# Shaping a minibinder for a YlxR domain-containing protein

The target is a YlxR domain-containing protein from unclassified Candidatus Epulonipiscium.

Target sequence: MKDKQELIRVVRSNMGTVSIDFTGKSPGRGAYICNNLDCLQRAIKTRGLERSFKTAVPKCIYEELLRQGSV

Starting binder: MSALEILKEIKEKEGPPIPIVDDDRILEEMASIYKKLGIDFIIELVDPDEYDEEDRRRRRYYRRLFKSLKEELNQ

Predicted starting complex, target first:
Amino acid sequence: MKDKQELIRVVRSNMGTVSIDFTGKSPGRGAYICNNLDCLQRAIKTRGLERSFKTAVPKCIYEELLRQGSV
Amino acid sequence: MSALEILKEIKEKEGPPIPIVDDDRILEEMASIYKKLGIDFIIELVDPDEYDEEDRRRRRYYRRLFKSLKEELNQ
Repeated sequence: MKDKQELIRVVRSNMGTVSIDFTGKSPGRGAYICNNLDCLQRAIKTRGLERSFKTAVPKCIYEELLRQGSV
Repeated sequence: MSALEILKEIKEKEGPPIPIVDDDRILEEMASIYKKLGIDFIIELVDPDEYDEEDRRRRRYYRRLFKSLKEELNQ
């Protein structure tokens, strides 16, 4: 798990809810995105999480991802 | 066209490649190599029992591409 501090896990639950998974253990379909600002901005611009999960992703999820990458 | 050039073209035309893998060790290896090569990514870790048809195609495509990429790095 130590090498995952450079990755952010985002999960889509079986109900379709998208959230950032700080535990690494949340049930659902998981996607790991690189944790740096350039990568996150490219993923947001291209709707990468929507392409991955095949569902709409709330703007607040993208805003939280940007907050994680800026620290 | 080389695997690296293909990955860069995907990034430029569609956005970060979205490979799908079924194992934490493969996830870590792929993420490490993509980071070293400057390739943006979203990597899905999904149990094969949950794959739909598009998941299977995408896993096969990127697995083949990743194998080629590793061979190119050993040149």

Every structure here comes from a model, and every effect on binding is predicted from those structures rather than measured.

## The binder's helices and neighboring loops

Which way does predicted affinity move when the starting binder changes P to N at position 16, E to V at 28, A to M at 31 and K to E at 35?

Result: Downward. Binder N16 hydrogen-bonds to target T46 but gives up proline's packing against R42, A43 and T46. Binder position 35 also loses its salt bridge to target E6. Either loss could contribute.

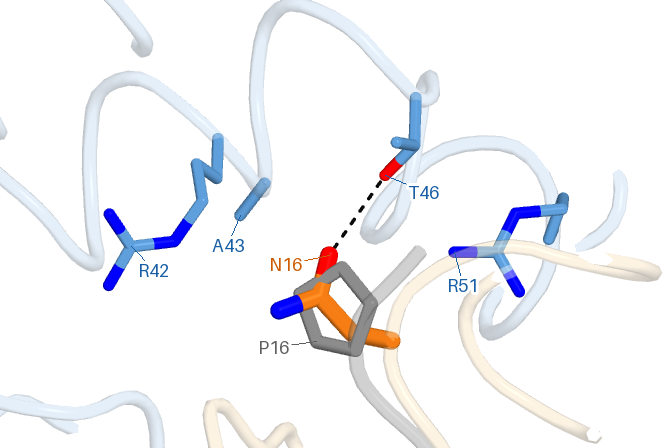
P to N at position 16, with the old side chain gray, the new one orange and target R42, A43, T46 and R51 blue. Each close-up shows one of several predicted models, with close polar atoms joined by dashes; a bond that most other predictions lack is treated as absent in the text.

Is a variant with M to P at position 1, K to A at 11, E to M at 28 and D to P at 40 predicted to bind worse than the start?

Result: No, better, and all four replacements carry forward. Binder P40 rests against target R42 as well as C39, while M28 removes a negative charge near target D3. Added packing and reduced repulsion are plausible causes, though neither is tested alone.

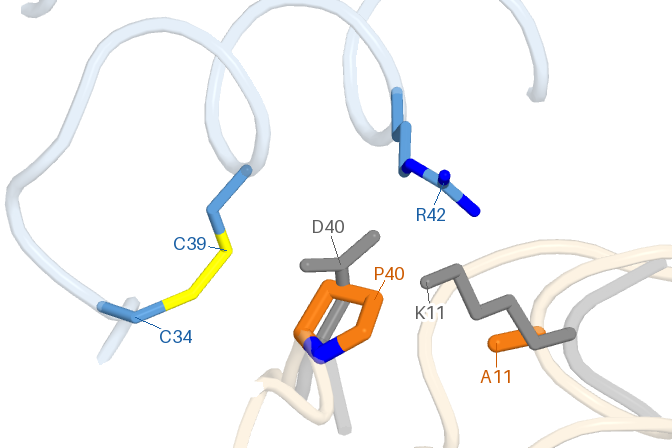
D to P at position 40 and K to A at 11, with target C34, C39 and R42.

What do I to L at position 18, A to L at 31, K to Y at 35 and F to L at 41 do to computed affinity?

Result: They lower it sharply against the best design so far. Binder F41 nestles against target L7 and C34 and makes a backbone hydrogen bond with C34, whereas L41 only grazes that area. Binder L18 keeps isoleucine's partners, so suspicion falls mainly on the missing ring.

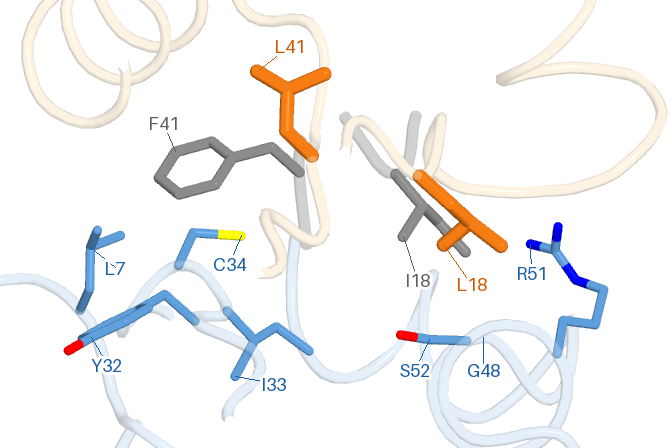
F to L at position 41 and I to L at 18, with target L7, C34, R51 and S52.

## The binder's strand and the loop around position 16

Consider K to R at position 8, E to S at 9, K to S at 35 and L to H at 45. Do they raise, lower or preserve predicted binding?

Result: They roughly preserve it, and are not kept. Like leucine, binder H45 lies against target Y32 and bonds to G30 through its backbone. Binder S35 drops a hydrogen bond to target Q5, apparently at little cost.

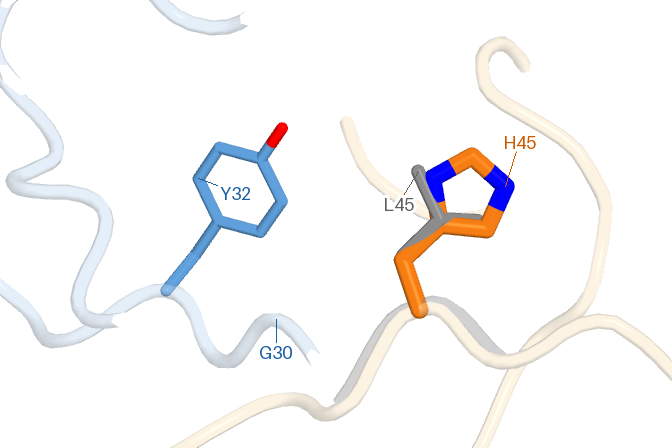
L to H at position 45, with target G30 and Y32.

What is the expected impact on binding of E to M at position 14, E to R at 44, V to F at 46 and E to S at 54?

Result: Negative, most likely. Binder positions 44 and 55 lose salt bridges to target R29, position 54 loses one to target K54, and binder L45 loses its backbone bond to target G30. New salt bridges elsewhere seem not to compensate. Arginine may be unwelcome beside this positive patch.

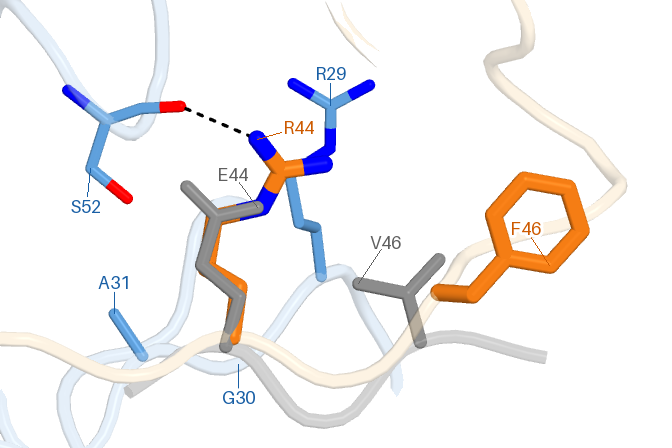
E to R at position 44 and V to F at 46, with target R29, G30, A31 and S52.

Does the binder gain or lose predicted affinity with P to F at position 16, L to K at 27, F to Y at 41 and V to A at 46?

Result: It loses affinity in the model. Binder Y41 retains phenylalanine's contacts, and F16 reaches more of the target but drops a backbone bond to target R51. Possible costs include binder A46 scarcely reaching target R29, and K27 bringing a charge against target L7 and Y32.

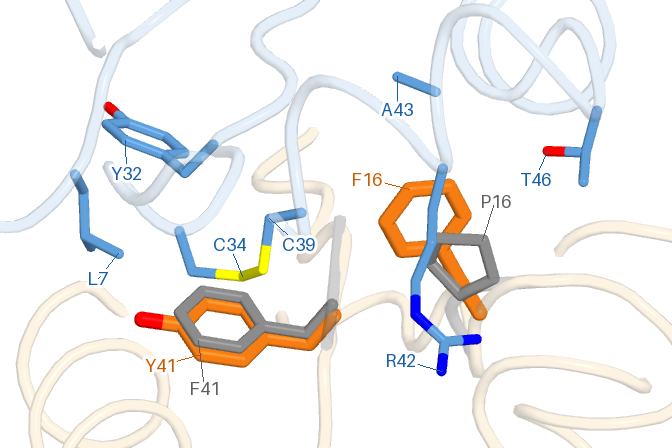
P to F at position 16 and F to Y at 41, with target L7, C34, C39 and R42.

Where does modelled affinity go with S to N at position 2, E to N at 14, P to L at 16 and V to I at 46?

Result: Neither up nor down by much, so the best design so far stands. Binder L16 keeps target A43 but lets go of R42 and R51, while binder A11 gains a backbone bond to R42. These shifts may cancel. Binder I46, like valine, leans on target R29.

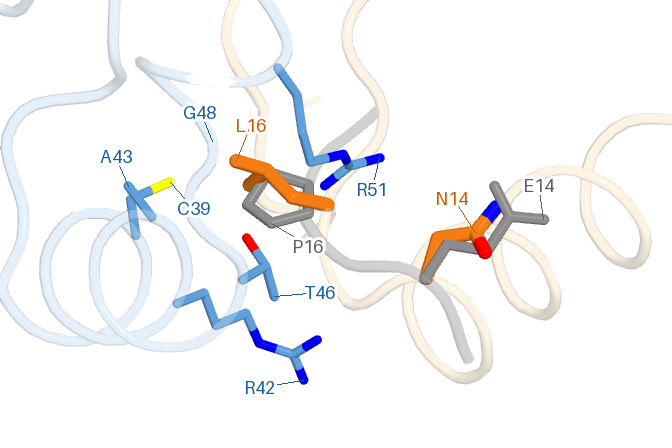
P to L at position 16 and E to N at 14, with target R42, A43, T46 and R51.

Is predicted binding worse with L to P at position 27, M to F at 28, I to V at 43 and E to Q at 44?

Result: Yes, worse. Binder Q44 stays against target S52 but loses the salt bridge to R29. Binder P27 still meets target Y32, yet proline lacks the backbone hydrogen that helps hold a helix together and may strain this one.

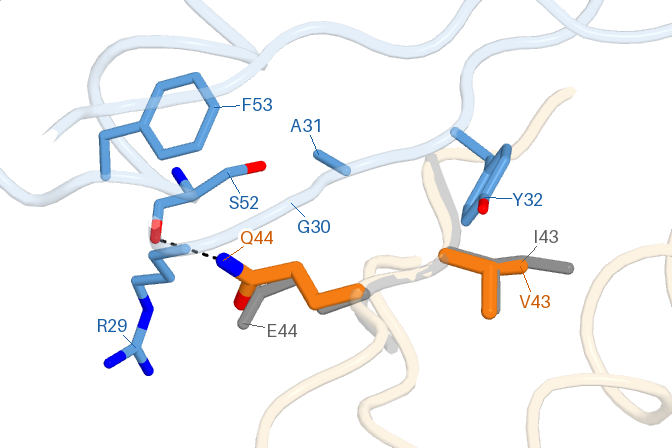
E to Q at position 44 and I to V at 43, with target R29, A31, Y32 and S52.

What happens to computed affinity with E to R at position 14, I to V at 43, L to Y at 45 and V to L at 46?

Result: It falls. The binder's strand keeps its backbone bonds to target G30 and Y32, and its L46 still meets target R29. The contacts do not explain the drop.

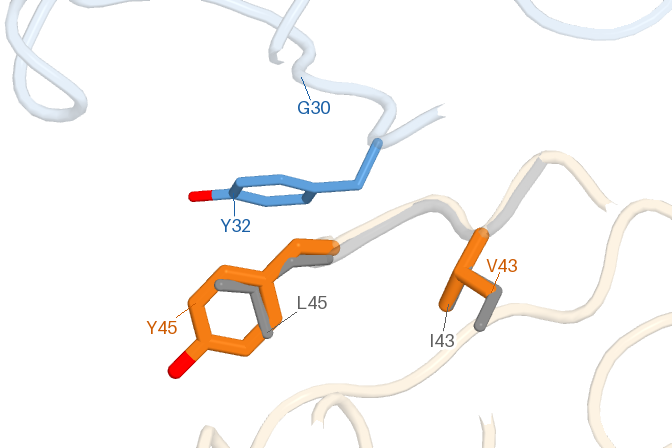
I to V at position 43 and L to Y at 45, with target G30 and Y32.

How would you describe the predicted effect on binding of K to R at position 13, P to I at 16, K to S at 35 and E to V at 44?

Result: Positive, and this variant becomes the best design so far. Binder I16 settles against target C39 and R42, while binder A11, E14 and G15 gain backbone hydrogen bonds to target R42 or R51. Binder V44 trades its salt bridge with target R29 for packing. Arginine has a nonpolar stalk, which may suit these branched side chains, but no replacement can claim the credit alone.

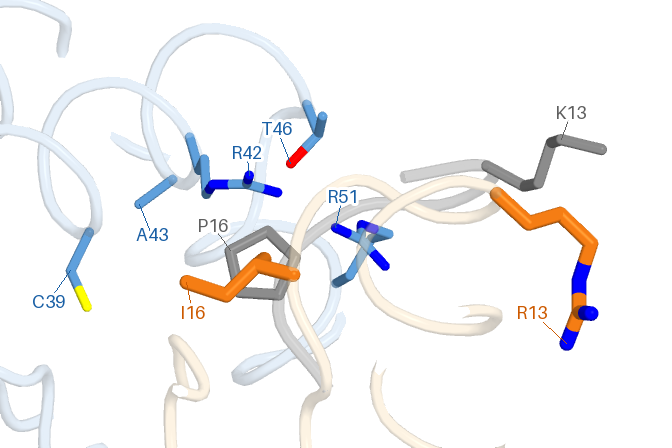
P to I at position 16 and K to R at 13, with target C39, R42, A43 and R51.

## The hydrophobic center and its charged edges

Take I to Y at position 18, S to T at 32, F to I at 41 and V to E at 44. Is modelled binding raised, lowered or preserved?

Result: Lowered greatly. Binder I41 keeps the backbone bond to target C34 but loses the ring's packing against L7 and C34. Binder Y18 loses target G48, and T32 loses a hydrogen bond to target Q5. The restored salt bridge to target R29 evidently cannot compensate.

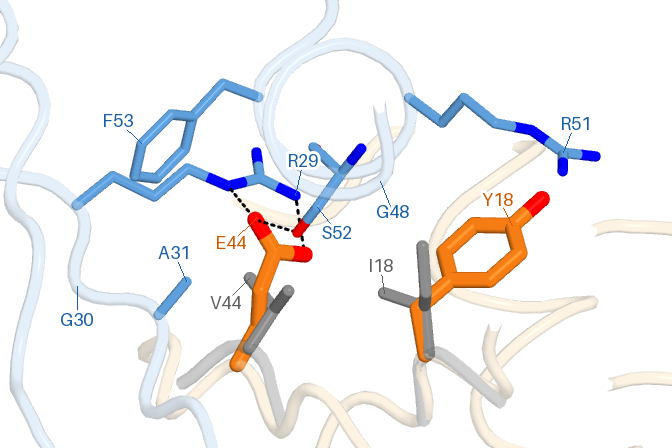
V to E at position 44 and I to Y at 18, with target R29, G48, R51 and S52.

Is predicted affinity gained or lost with A to P at position 31, P to I at 40, L to I at 45 and D to W at 55?

Result: Lost, by a wide margin. The model cannot place this binder reliably, so its contacts are unknown. Proline may distort the helix facing target L7, and tryptophan cannot reproduce binder D55's salt bridges to target R29 and K54.

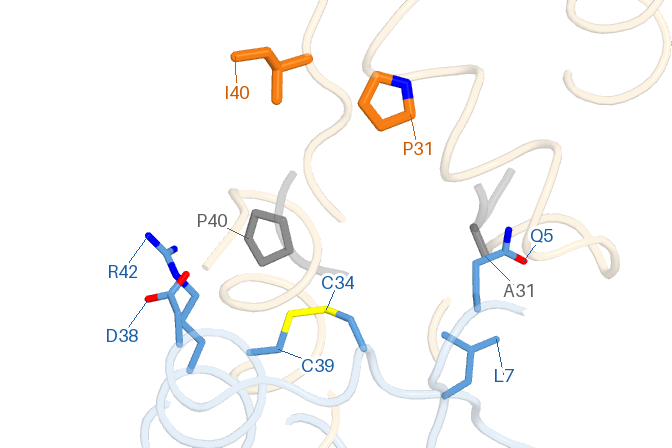
P to I at position 40 and A to P at 31, laid onto the earlier design's pose beside target L7, C39 and R42.

In which direction do E to K at position 9, A to K at 11, P to D at 40 and D to T at 55 shift expected affinity?

Result: Downward. Binder D40 gains a salt bridge to target R42, but K11 puts a positive charge near that same arginine. Binder T55 loses the bridges to target R29 and K54, and F41 loses its backbone bond to target C34. Together these probably outweigh the gain.

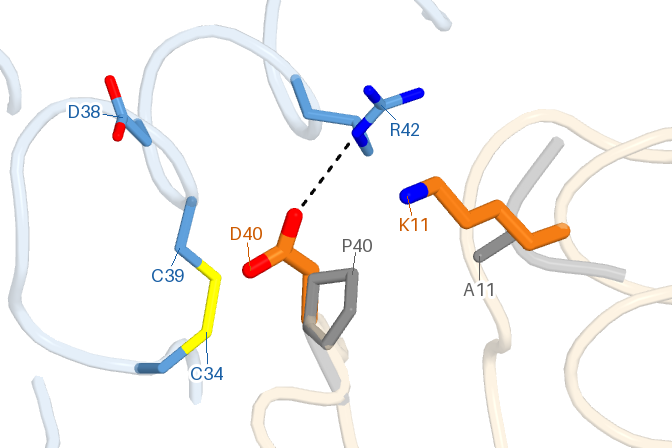
P to D at position 40 and A to K at 11, with target C34, C39 and R42.

Does modelled binding worsen with E to F at position 14, G to Y at 15, F to W at 41 and E to F at 54?

Result: Yes. Binder W41 extends to target Y32 and I33, and Y15 reaches target K45 and T46. However, binder F54 forfeits the salt bridge to target K54, and binder A31 and I42 each lose some packing. Larger rings may disturb the surrounding fit.

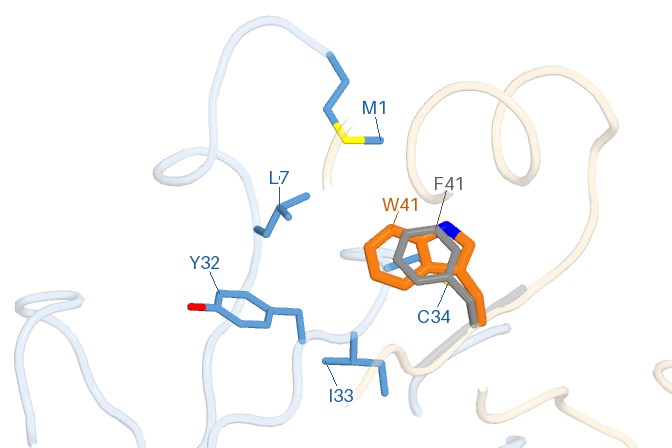
F to W at position 41, with target L7, Y32, I33 and C34.

What do I to T at position 16, I to A at 18, F to Y at 41 and V to I at 46 do to predicted affinity?

Result: They cut it steeply. Binder I18 covers target G48, R51 and S52, whereas alanine only brushes S52. Binder A11 and G15 lose their backbone bonds to target R42, and Y41 lacks the one to target C34. Smaller side chains may leave the loop poorly anchored.

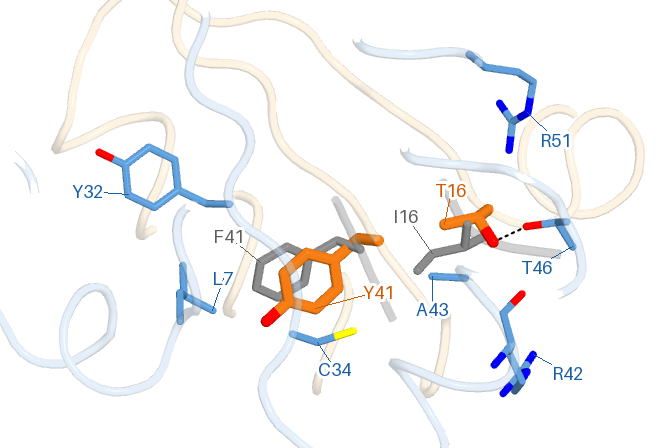
F to Y at position 41 and I to T at 16, with target L7, C34, R42 and T46.

## Along the binder's strand and third helix

How is binding expected to respond to I to V at position 20, L to F at 45, Y to F at 61 and K to R at 67?

Result: Negligibly, and none is kept. Binder F45 loses its packing against target Y32 but holds the backbone bond to G30, which suggests some freedom in this side chain. The other positions have little or no target contact.

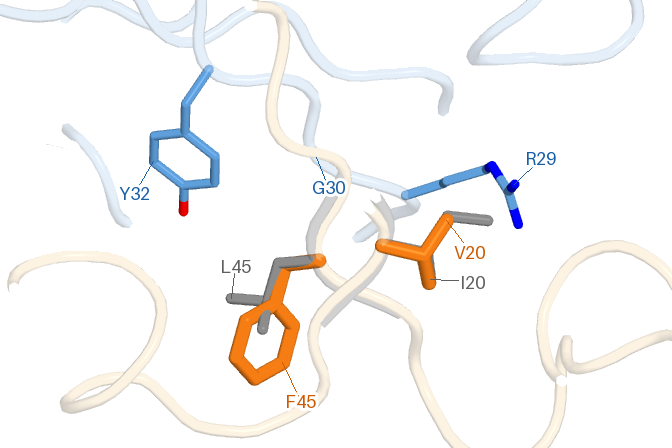
L to F at position 45 and I to V at 20, with target R29, G30 and Y32.

Consider K to I at position 8, M to E at 28, V to E at 44 and R to P at 64. Does computed binding rise, fall or hold?

Result: It falls. Binder E44 regains its salt bridge to target R29, but binder R58 now sits near that like charge, and I42 slips off target A31. Proline in the binder's third helix could also hurt, so position 44 cannot be singled out.

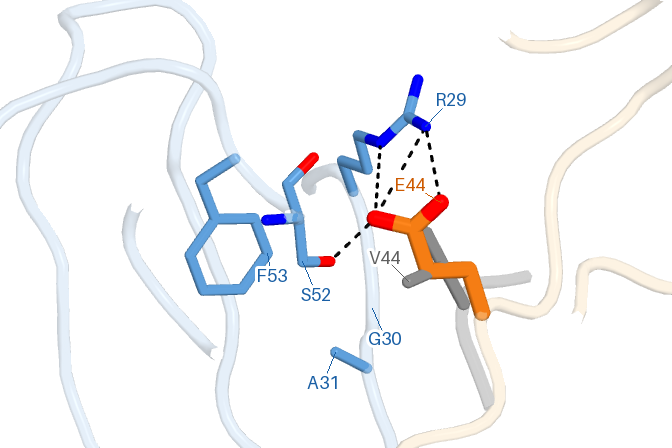
V to E at position 44, with target R29, A31 and S52.

Does a variant with A to V at position 11, F to D at 41, I to L at 42 and V to E at 46 gain or lose predicted affinity?

Result: It loses a great deal, and no dependable bound arrangement emerges. One plausible cause is binder position 41, where a small charged group replaces the ring that covers nonpolar target L7 and C34.

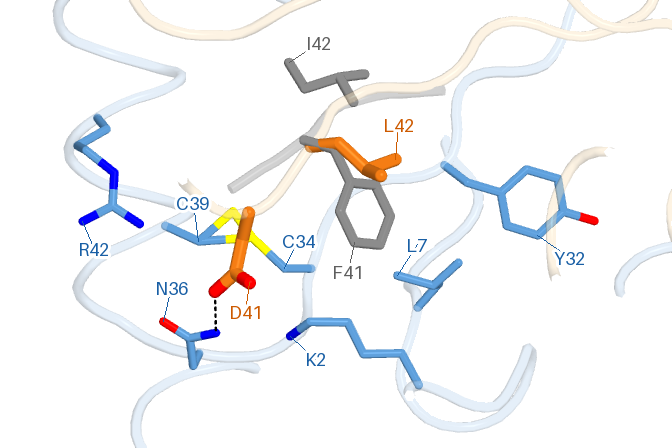
F to D at position 41 and I to L at 42, with target L7, Y32, C34 and C39.

Which way does modelled affinity move with I to Y at position 18, I to N at 42, I to F at 43 and L to F at 45?

Result: Far downward. Binder I42 fits against target A31, I33 and G48. Asparagine keeps only the I33 packing, though it hydrogen-bonds to target G48 and S52, and binder Y18 retains only target R51. The strand's backbone bonds survive, suggesting that pairing needs nonpolar support.

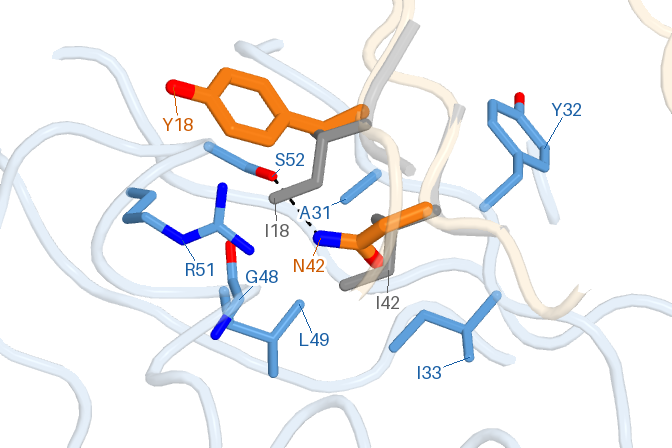
I to N at position 42 and I to Y at 18, with target A31, I33, G48, R51 and S52.

## The whole interface

The best design overall is predicted to bind far better than the start. It combines two sets of binder replacements: P1, A11, M28 and P40, followed by R13, I16, S35 and V44.

Final binder: PSALEILKEIAEREGIPIPIVDDDRILMEMASIYSKLGIPFIIVLVDPDEYDEEDRRRRRYYRRLFKSLKEELNQ

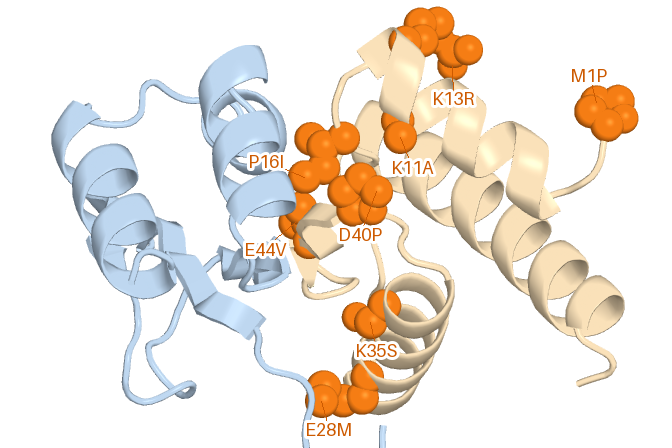
The final complex, with the target pale blue, the binder pale orange and side chains that differ from the start as orange spheres.

Because replacements always come in groups, preferences at single positions remain inferences. The predictions favor a binder strand whose positions 41, 43 and 45 pair through the backbone with target C34, Y32 and G30. Around it they favor closely fitted nonpolar side chains: phenylalanine at 41 against target L7 and C34, isoleucine at 42 against target A31, I33 and G48, and isoleucine at 18 against target G48, R51 and S52. Every variant altering one of those three fares worse, while binder positions 35 and 45 appear more forgiving.

At the edges, the favored design sets I16 and P40 against target R42, and V44 and V46 against target R29. Its acidic D52, E54 and D55 pair with target K54, and D55 also reaches R29.

The predictions argue against stripping away those acids, putting proline into the binder's helices, adding positive charge right beside the target's arginines, or trading well-fitted central packing for extra bulk or polar bonds.